Substitutions in a minibinder against Cgi121

A glutamate lay among the leucines of the C-terminal helix of Cgi121, a subunit of the KEOPS complex, here from a Thermoproteota archaeon. That charged residue and its greasy surroundings formed part of the site for an 87-residue helical minibinder. All structures and binding outcomes below were computer predictions, not measurements.

Target sequence: MDVFRTSEGYIAVMALKLSEPLNEIPENLFEGLKVVLTRSSSVASSRHAAIAAYRALRAFKEGKNITRNLESEVAVCLTGERQIHKALKRTNPIGADKVVSIVVSAQPMEWNKLSAKVCETLKAAEIDEFGPLQELAKDFGVENILSCSERLELIIVEKSALVELER

Starting binder: GLTRAERTYRRELREVKELLEKIFRAIQDLVIAGKTKEEVEKQFNEYLEEGERIIREKGFAPIMLKKFEDVHNIYKNDILDVVLANR

The predicted pose of the binder on its target:
Amino acid sequence: MDVFRTSEGYIAVMALKLSEPLNEIPENLFEGLKVVLTRSSSVASSRHAAIAAYRALRAFKEGKNITRNLESEVAVCLTGERQIHKALKRTNPIGADKVVSIVVSAQPMEWNKLSAKVCETLKAAEIDEFGPLQELAKDFGVENILSCSERLELIIVEKSALVELER
Amino acid sequence: GLTRAERTYRRELREVKELLEKIFRAIQDLVIAGKTKEEVEKQFNEYLEEGERIIREKGFAPIMLKKFEDVHNIYKNDILDVVLANR
Repeated sequence: MDVFRTSEGYIAVMALKLSEPLNEIPENLFEGLKVVLTRSSSVASSRHAAIAAYRALRAFKEGKNITRNLESEVAVCLTGERQIHKALKRTNPIGADKVVSIVVSAQPMEWNKLSAKVCETLKAAEIDEFGPLQELAKDFGVENILSCSERLELIIVEKSALVELER
Repeated sequence: GLTRAERTYRRELREVKELLEKIFRAIQDLVIAGKTKEEVEKQFNEYLEEGERIIREKGFAPIMLKKFEDVHNIYKNDILDVVLANR
């Protein structure tokens, strides 16, 4: 689990392997926390997820959001898709056996307890794997840029922000 | 088909996007090289000023300068600051 400190609070990111493909998104499982689940194939790294969540939170705070809820705004920020339905299709966790959990908390927490709670609730194990960078590079139209994984991750994050030019 | 005004808008927007991509890639080079937050921020601000000058010299519609500045600031505040604070 990676934890990012931002001006909108703490953002905890976990890549998870589910014991079974996700059938439904659990409701009200985390008291007082904002939780977003996304298909792991849409996420390049913990940093990509955390920045997408941060941007989504900022968009709502500033009235620049294009969606009605945090999950959908995170999907737009992760993918850089101008069309909400395309963003939702790429990020939909239903039917996936690997997901990324993004938890937003206003206060610092016992992070090991949060990790255990998320895994127990989702019947999951934490893994080190995110989405395949080559397929993600293709989704962002940068498959022809030969670069190390660190650089490619930063390019993917950059591309997701460039959607703002088309607002 | 697209009108002349729509074609001009799309061309200018594409050029602004390309300029931002060049700036962000140059900043990524500094980040990967391990430059300090202060060094990266100084260079990022210089690129903002240079980009504004380029857009003004090209005579683009006034909205293009605002879009450049807005996206440049979004990248700084929502991406770069998070990246630099969580190295």

The binder's first and third helices lay against the target, and both touched that glutamate, E158. Each round made substitutions in the baseline, the best binder so far, and was judged against it.

Round 1 made L13->V + I32->R in the first helix. L13 had rested on the target's L165, and I32 on its E150, R151 and L154. The variant's predicted hold was looser. The shorter valine hardly reached L165, while the arginine gave up the packing and brought a positive charge near R151. Either could have been costly.

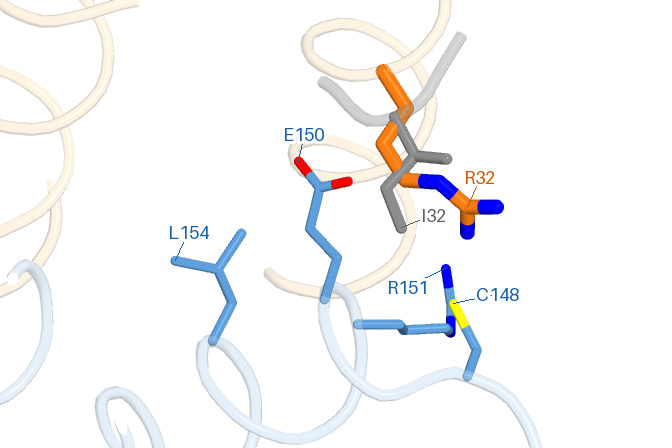
I32->R near C148, E150, R151 and L154, with the old side chain gray, the new one orange and the target's residues blue. Throughout, dashed lines are the polar contacts of just the one model drawn; the discussion ignores those that don't recur across predictions.

Round 2 combined T3->E, at a loop position with no lasting target contact, with I32->L, beside the target's E150, R151 and L154. Predicted binding was essentially unchanged. The glutamate stayed clear of the target and leucine kept isoleucine's partners, suggesting that a similar hydrocarbon could serve there. The baseline stood.

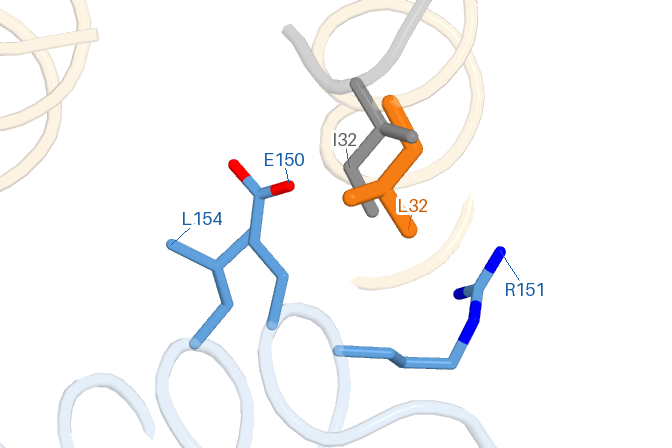
I32->L with the target's E150, R151 and L154.

Round 3 tried A5->K + L48->F, in the first and second helices, where neither residue had held a target contact. The variant was predicted to bind no differently and was not kept. Both new side chains also stayed off the interface, which probably explained the tolerance.

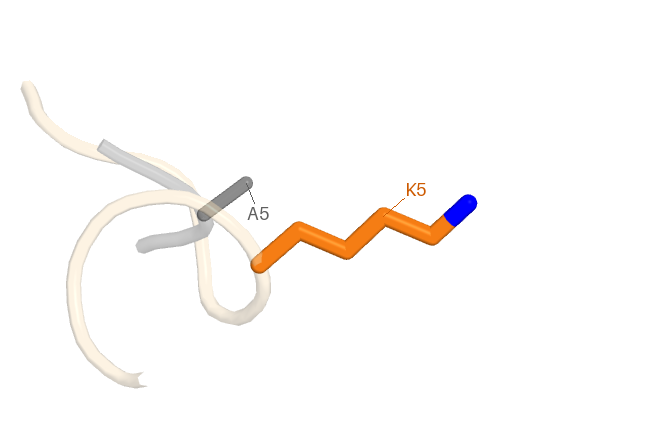
A5->K, with no target residue close enough to be drawn.

Round 4 introduced L20->V + D29->Q in the first helix. L20 had lain against the target's L162 and L165, and D29 had formed a salt bridge with its R151. The result was a loss of predicted affinity. Valine retained only L162, and the neutral glutamine merely grazed R151. The missing charge pair was a plausible cause, though it was not tested alone.

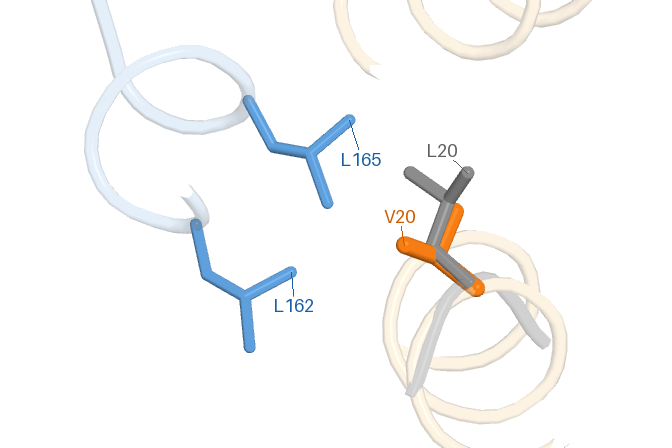
L20->V with the target's L162 and L165.

Round 5 made V16->L + V71->I. V16 had brushed the target's L165, while V71, in the third helix, had packed against E164 and L165. The predicted outcome was a wash. Leucine now settled on L165 and isoleucine kept valine's partners, but the binder's F24 lost the target's L162, so gains and losses may have cancelled. Neither substitution was retained.

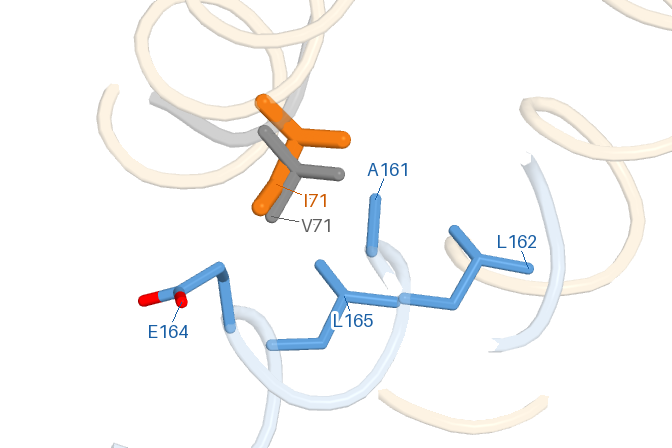
V71->I with the target's A161, L162, E164 and L165.

Round 6 paired K17->H + L20->G. K17 had touched the target's L165 while lying near the like charge of its K159, and L20 had covered L162 and L165. This binder was predicted to stick far better and became the baseline. Histidine packed against L165 and E166 and hydrogen-bonded to the L165 backbone. Glycine made no contact, but the binder's I74 now reached L162 and L165. Relief of charge repulsion and room for closer packing may both have helped, and the credit could not be divided.

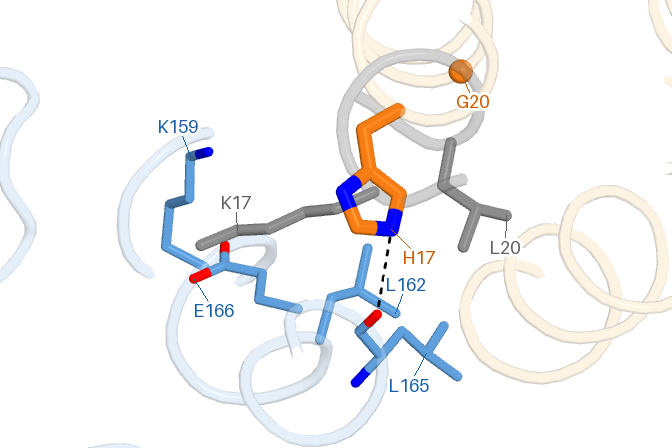
K17->H + L20->G with the target's K159, L162, L165 and E166.

Round 7 tested R25->K + I74->W. R25 had lain along the target's R151 and I155 and formed a salt bridge with E158, while I74 had met L162 and L165. The predicted hold was much looser. Lysine kept the charge but only skimmed R151, and tryptophan left the leucines for A161. Arginine's reach and isoleucine's compactness may each have mattered.

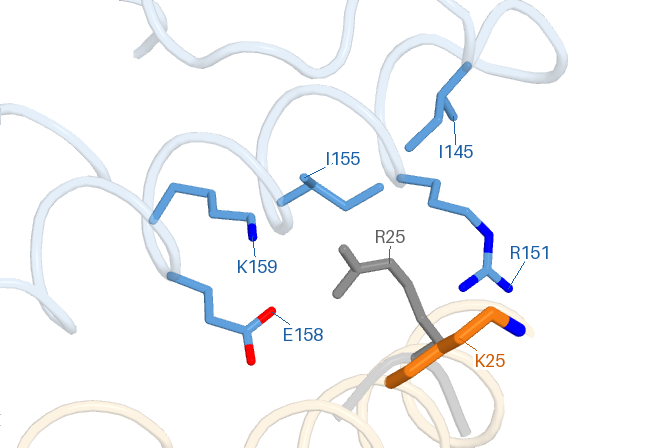
R25->K with the target's I145, R151, I155, E158 and K159.

Round 8 made I32->Q + Y75->A. I32 had sat on the target's E150, R151 and L154, and Y75 on its E158. Predicted binding fell sharply. The polar glutamine made only glancing contacts, and alanine no longer reached the target. Loss of packing on both helices was the likely reason.

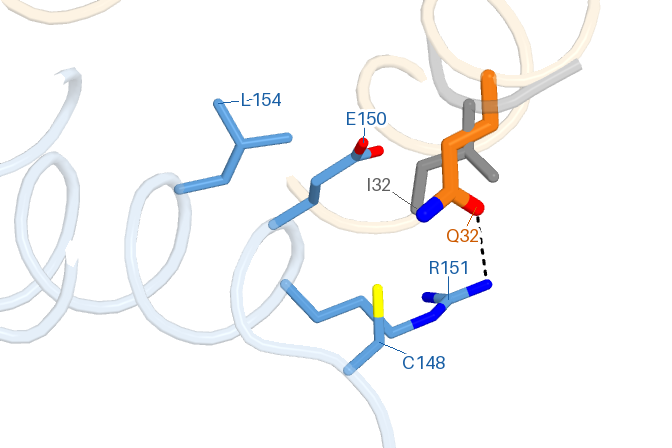
I32->Q with the target's C148, E150, R151 and L154.

Round 9 tried F24->L + I79->F. F24 had pressed on the target's E158 and L162, and I79 on its I51, V157, E158 and A161. The variant was predicted to be a much weaker binder. Leucine kept the same partners, while the new phenylalanine traded E158 and A161 for L154, and the binder's H17 lost its backbone hydrogen bond. Both changes preserved hydrophobicity, so shape was the likelier problem.

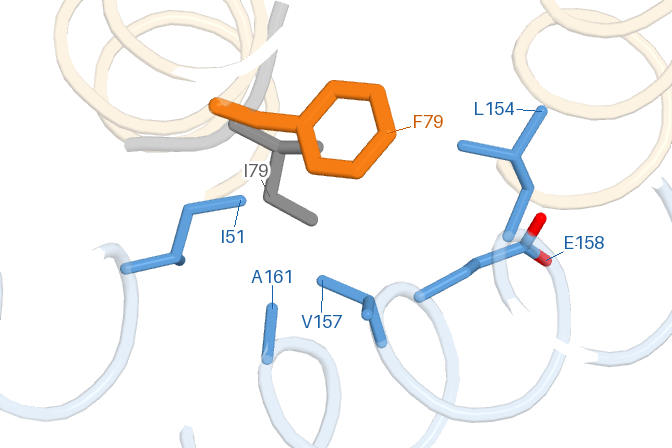
I79->F with the target's I51, L154, V157, E158 and A161.

Round 10 altered the third helix with V71->Y + N86->E. V71 had touched the target's L165, and N86 had rested on F4 and hydrogen-bonded to the backbone of R5. A large loss of predicted affinity followed. Tyrosine reached both L162 and L165, but glutamate lost hold of the target's strand. Unlike asparagine, it had no side-chain amide to donate a hydrogen bond, which may have mattered, as may tyrosine's bulk.

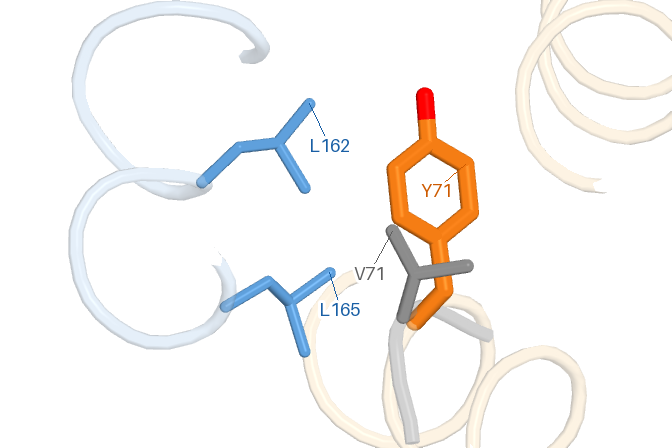
V71->Y with the target's L162 and L165.

Round 11 introduced H17->V + N86->Q. H17 had contacted the target's L165 and E166, and N86 its F4 and R5, each with a hydrogen bond to the backbone. The predicted outcome was a heavy loss. Both bonds disappeared, leaving only faint contacts. Valine's side chain could not hydrogen-bond, and glutamine's extra length perhaps misplaced its amide.

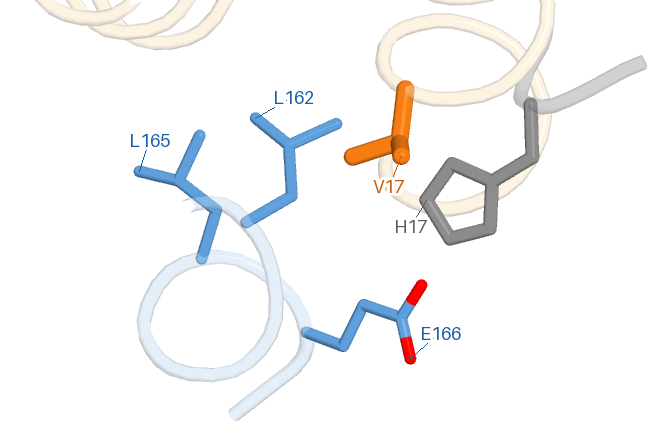
H17->V with the target's L162, L165 and E166.

Round 12 made D78->A + A85->N in the third helix. D78 had formed salt bridges with the target's R55 and R58, while A85 had no settled contact. This binder was predicted to stick better and became the baseline. Alanine packed against I51, and asparagine brushed R5. The binder's L13 and V16 settled on the target's L165, and H17 gained L162 while losing its hydrogen bond. A small shift of the whole binder may have helped, but neither substitution could be credited alone.

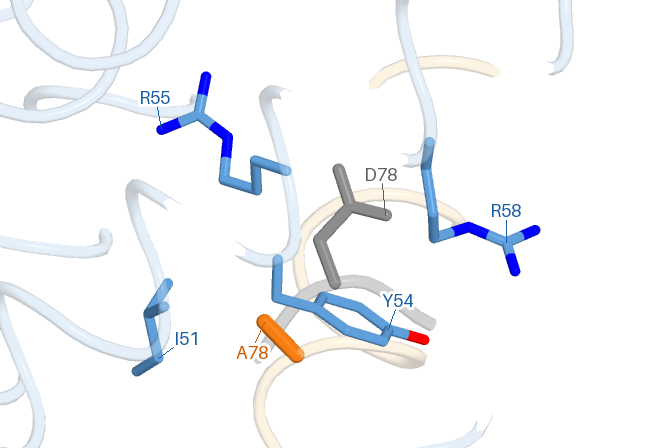
D78->A with the target's I51, Y54, R55 and R58.

Round 13 restored two starting residues with H17->K + A78->D. H17 had lain on the target's L162 and L165, and A78 on its I51. The predicted hold was far looser. Aspartate regained a salt bridge with R58, but lysine scarcely touched L165 and E166, and the binder's L13 and V16 lost L165. Thinner packing around that leucine in this particular combination was a possible cause.

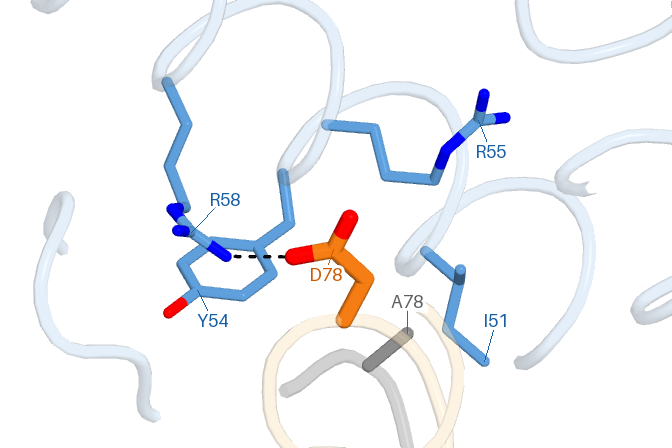
A78->D with the target's I51, Y54, R55 and R58.

Round 14 tested Q28->D + V82->I. Q28 had hydrogen-bonded to the target's E158 and L154 backbone, and V82 had nestled among F4, A50, I51 and Y54. Predicted binding was greatly reduced. Aspartate lost both bonds and set a negative charge beside E158, whereas isoleucine kept most of the packing, exchanging A50 for T6. The aspartate therefore seemed the likelier cause.

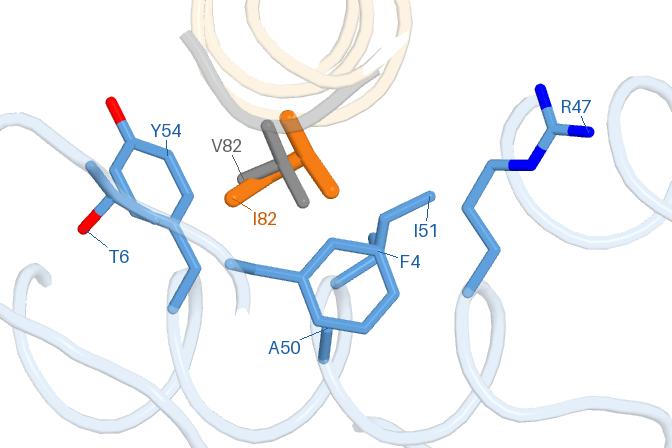
V82->I with the target's F4, T6, R47, A50, I51 and Y54.

Round 15 combined M64->Q, at a third-helix position off the interface, with I74->L, where isoleucine now touched the target's R55 and E164. The variant was predicted to bind no differently and was set aside. Glutamine made no contact, and leucine kept R55 while swapping E164 for A161. Position 74 apparently accepted another aliphatic side chain of the same size.

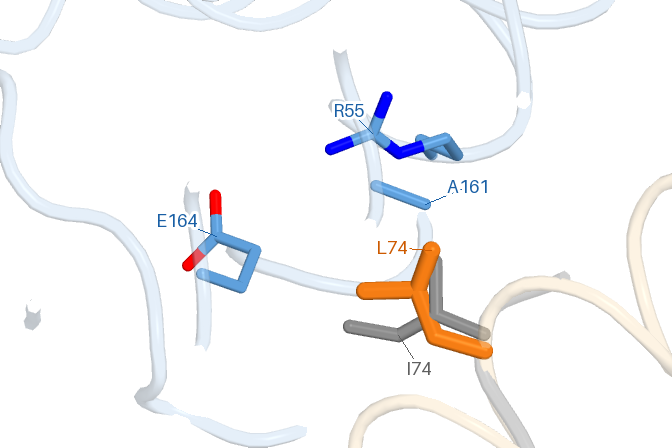
I74->L with the target's R55, A161 and E164.

Round 16 made L13->N + R25->M. L13 had packed against the target's L165, while R25 had met I155, paired with E158 and made a backbone hydrogen bond with R151. The result was a large loss of predicted affinity. Asparagine replaced the packing with a hydrogen bond to the L165 backbone, and methionine only grazed R151. As with lysine earlier, the E158 salt bridge vanished, hinting that arginine itself was important.

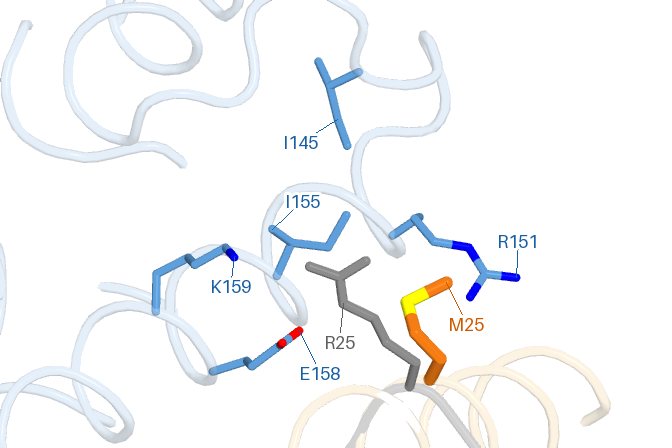
R25->M with the target's I145, R151, I155, E158 and K159.

Round 17 tried M64->Q + A78->D. M64 had been clear of the target, and A78 had touched its I51. The predicted outcome was a wash, and the baseline stayed. Glutamine again made no contact, while aspartate packed against I51, R55 and V157 and formed a salt bridge with R55. Position 78 seemed to accept either residue, so aspartate alone was unlikely to explain round 13.

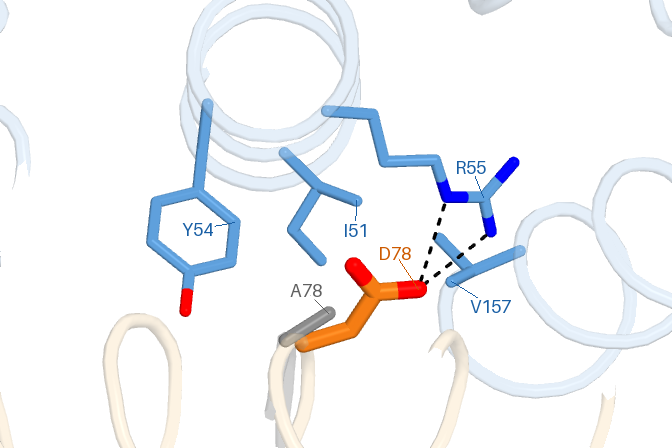
A78->D with the target's I51, Y54, R55 and V157.

Round 18 paired H17->K + E21->R. H17 had rested on the target's L162 and L165, and E21 had formed a salt bridge with K159 while lying near the like charge of E158. This binder was predicted to stick about as well as the baseline and was not kept. Lysine retained both leucines and paired with E166, while arginine only brushed E158 and L162. The effect of lysine at position 17 thus appeared to depend on the residues around it.

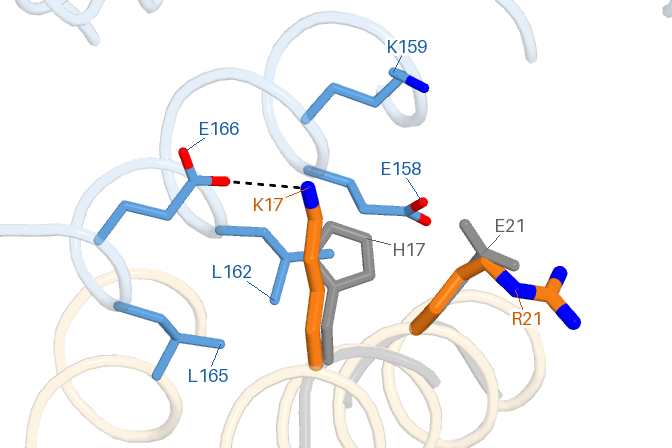
H17->K + E21->R with the target's E158, K159, L162, L165 and E166.

The best design was that of round 12, carrying K17->H + L20->G + D78->A + A85->N. It was predicted to bind far better than the starting binder, and its interface was modelled with confidence.

Final binder: GLTRAERTYRRELREVHELGEKIFRAIQDLVIAGKTKEEVEKQFNEYLEEGERIIREKGFAPIMLKKFEDVHNIYKNAILDVVLNNR

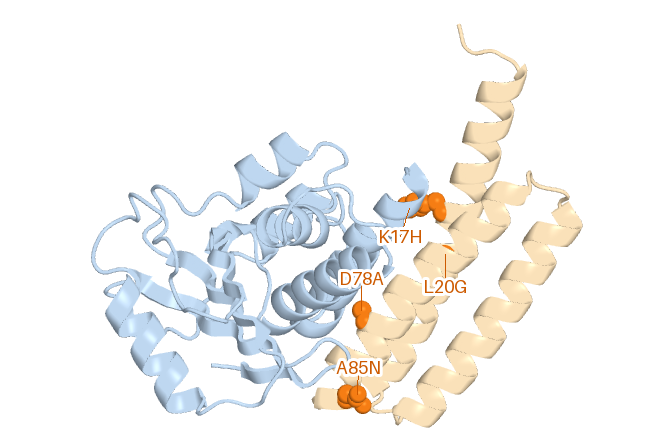
The final complex, with the target pale blue, the binder pale orange and the side chains that differ from the start as orange spheres.

The predictions favored a binder that covered the target's L162 and L165 with L13, V16, H17, F24 and V71, with histidine at 17 accompanied by glycine at 20. Around the target's E158 they favored arginine at 25 for a salt bridge, glutamine at 28 for hydrogen bonds and tyrosine at 75 for packing. Near its R151 and L154, they favored aspartate at 29 and isoleucine or leucine at 32. Along the binder's third helix, aliphatic residues suited positions 71, 74, 79 and 82, position 78 took alanine or aspartate, and asparagine at 86 reached the backbone of the target's R5.

Because substitutions came in pairs, the warnings remained inferences. The predictions disfavored large aromatics at binder positions 71, 74 and 79, polar or charged residues at 32, a negative charge at 28, smaller side chains at 13 and 75, and the replacements tried for R25 and N86.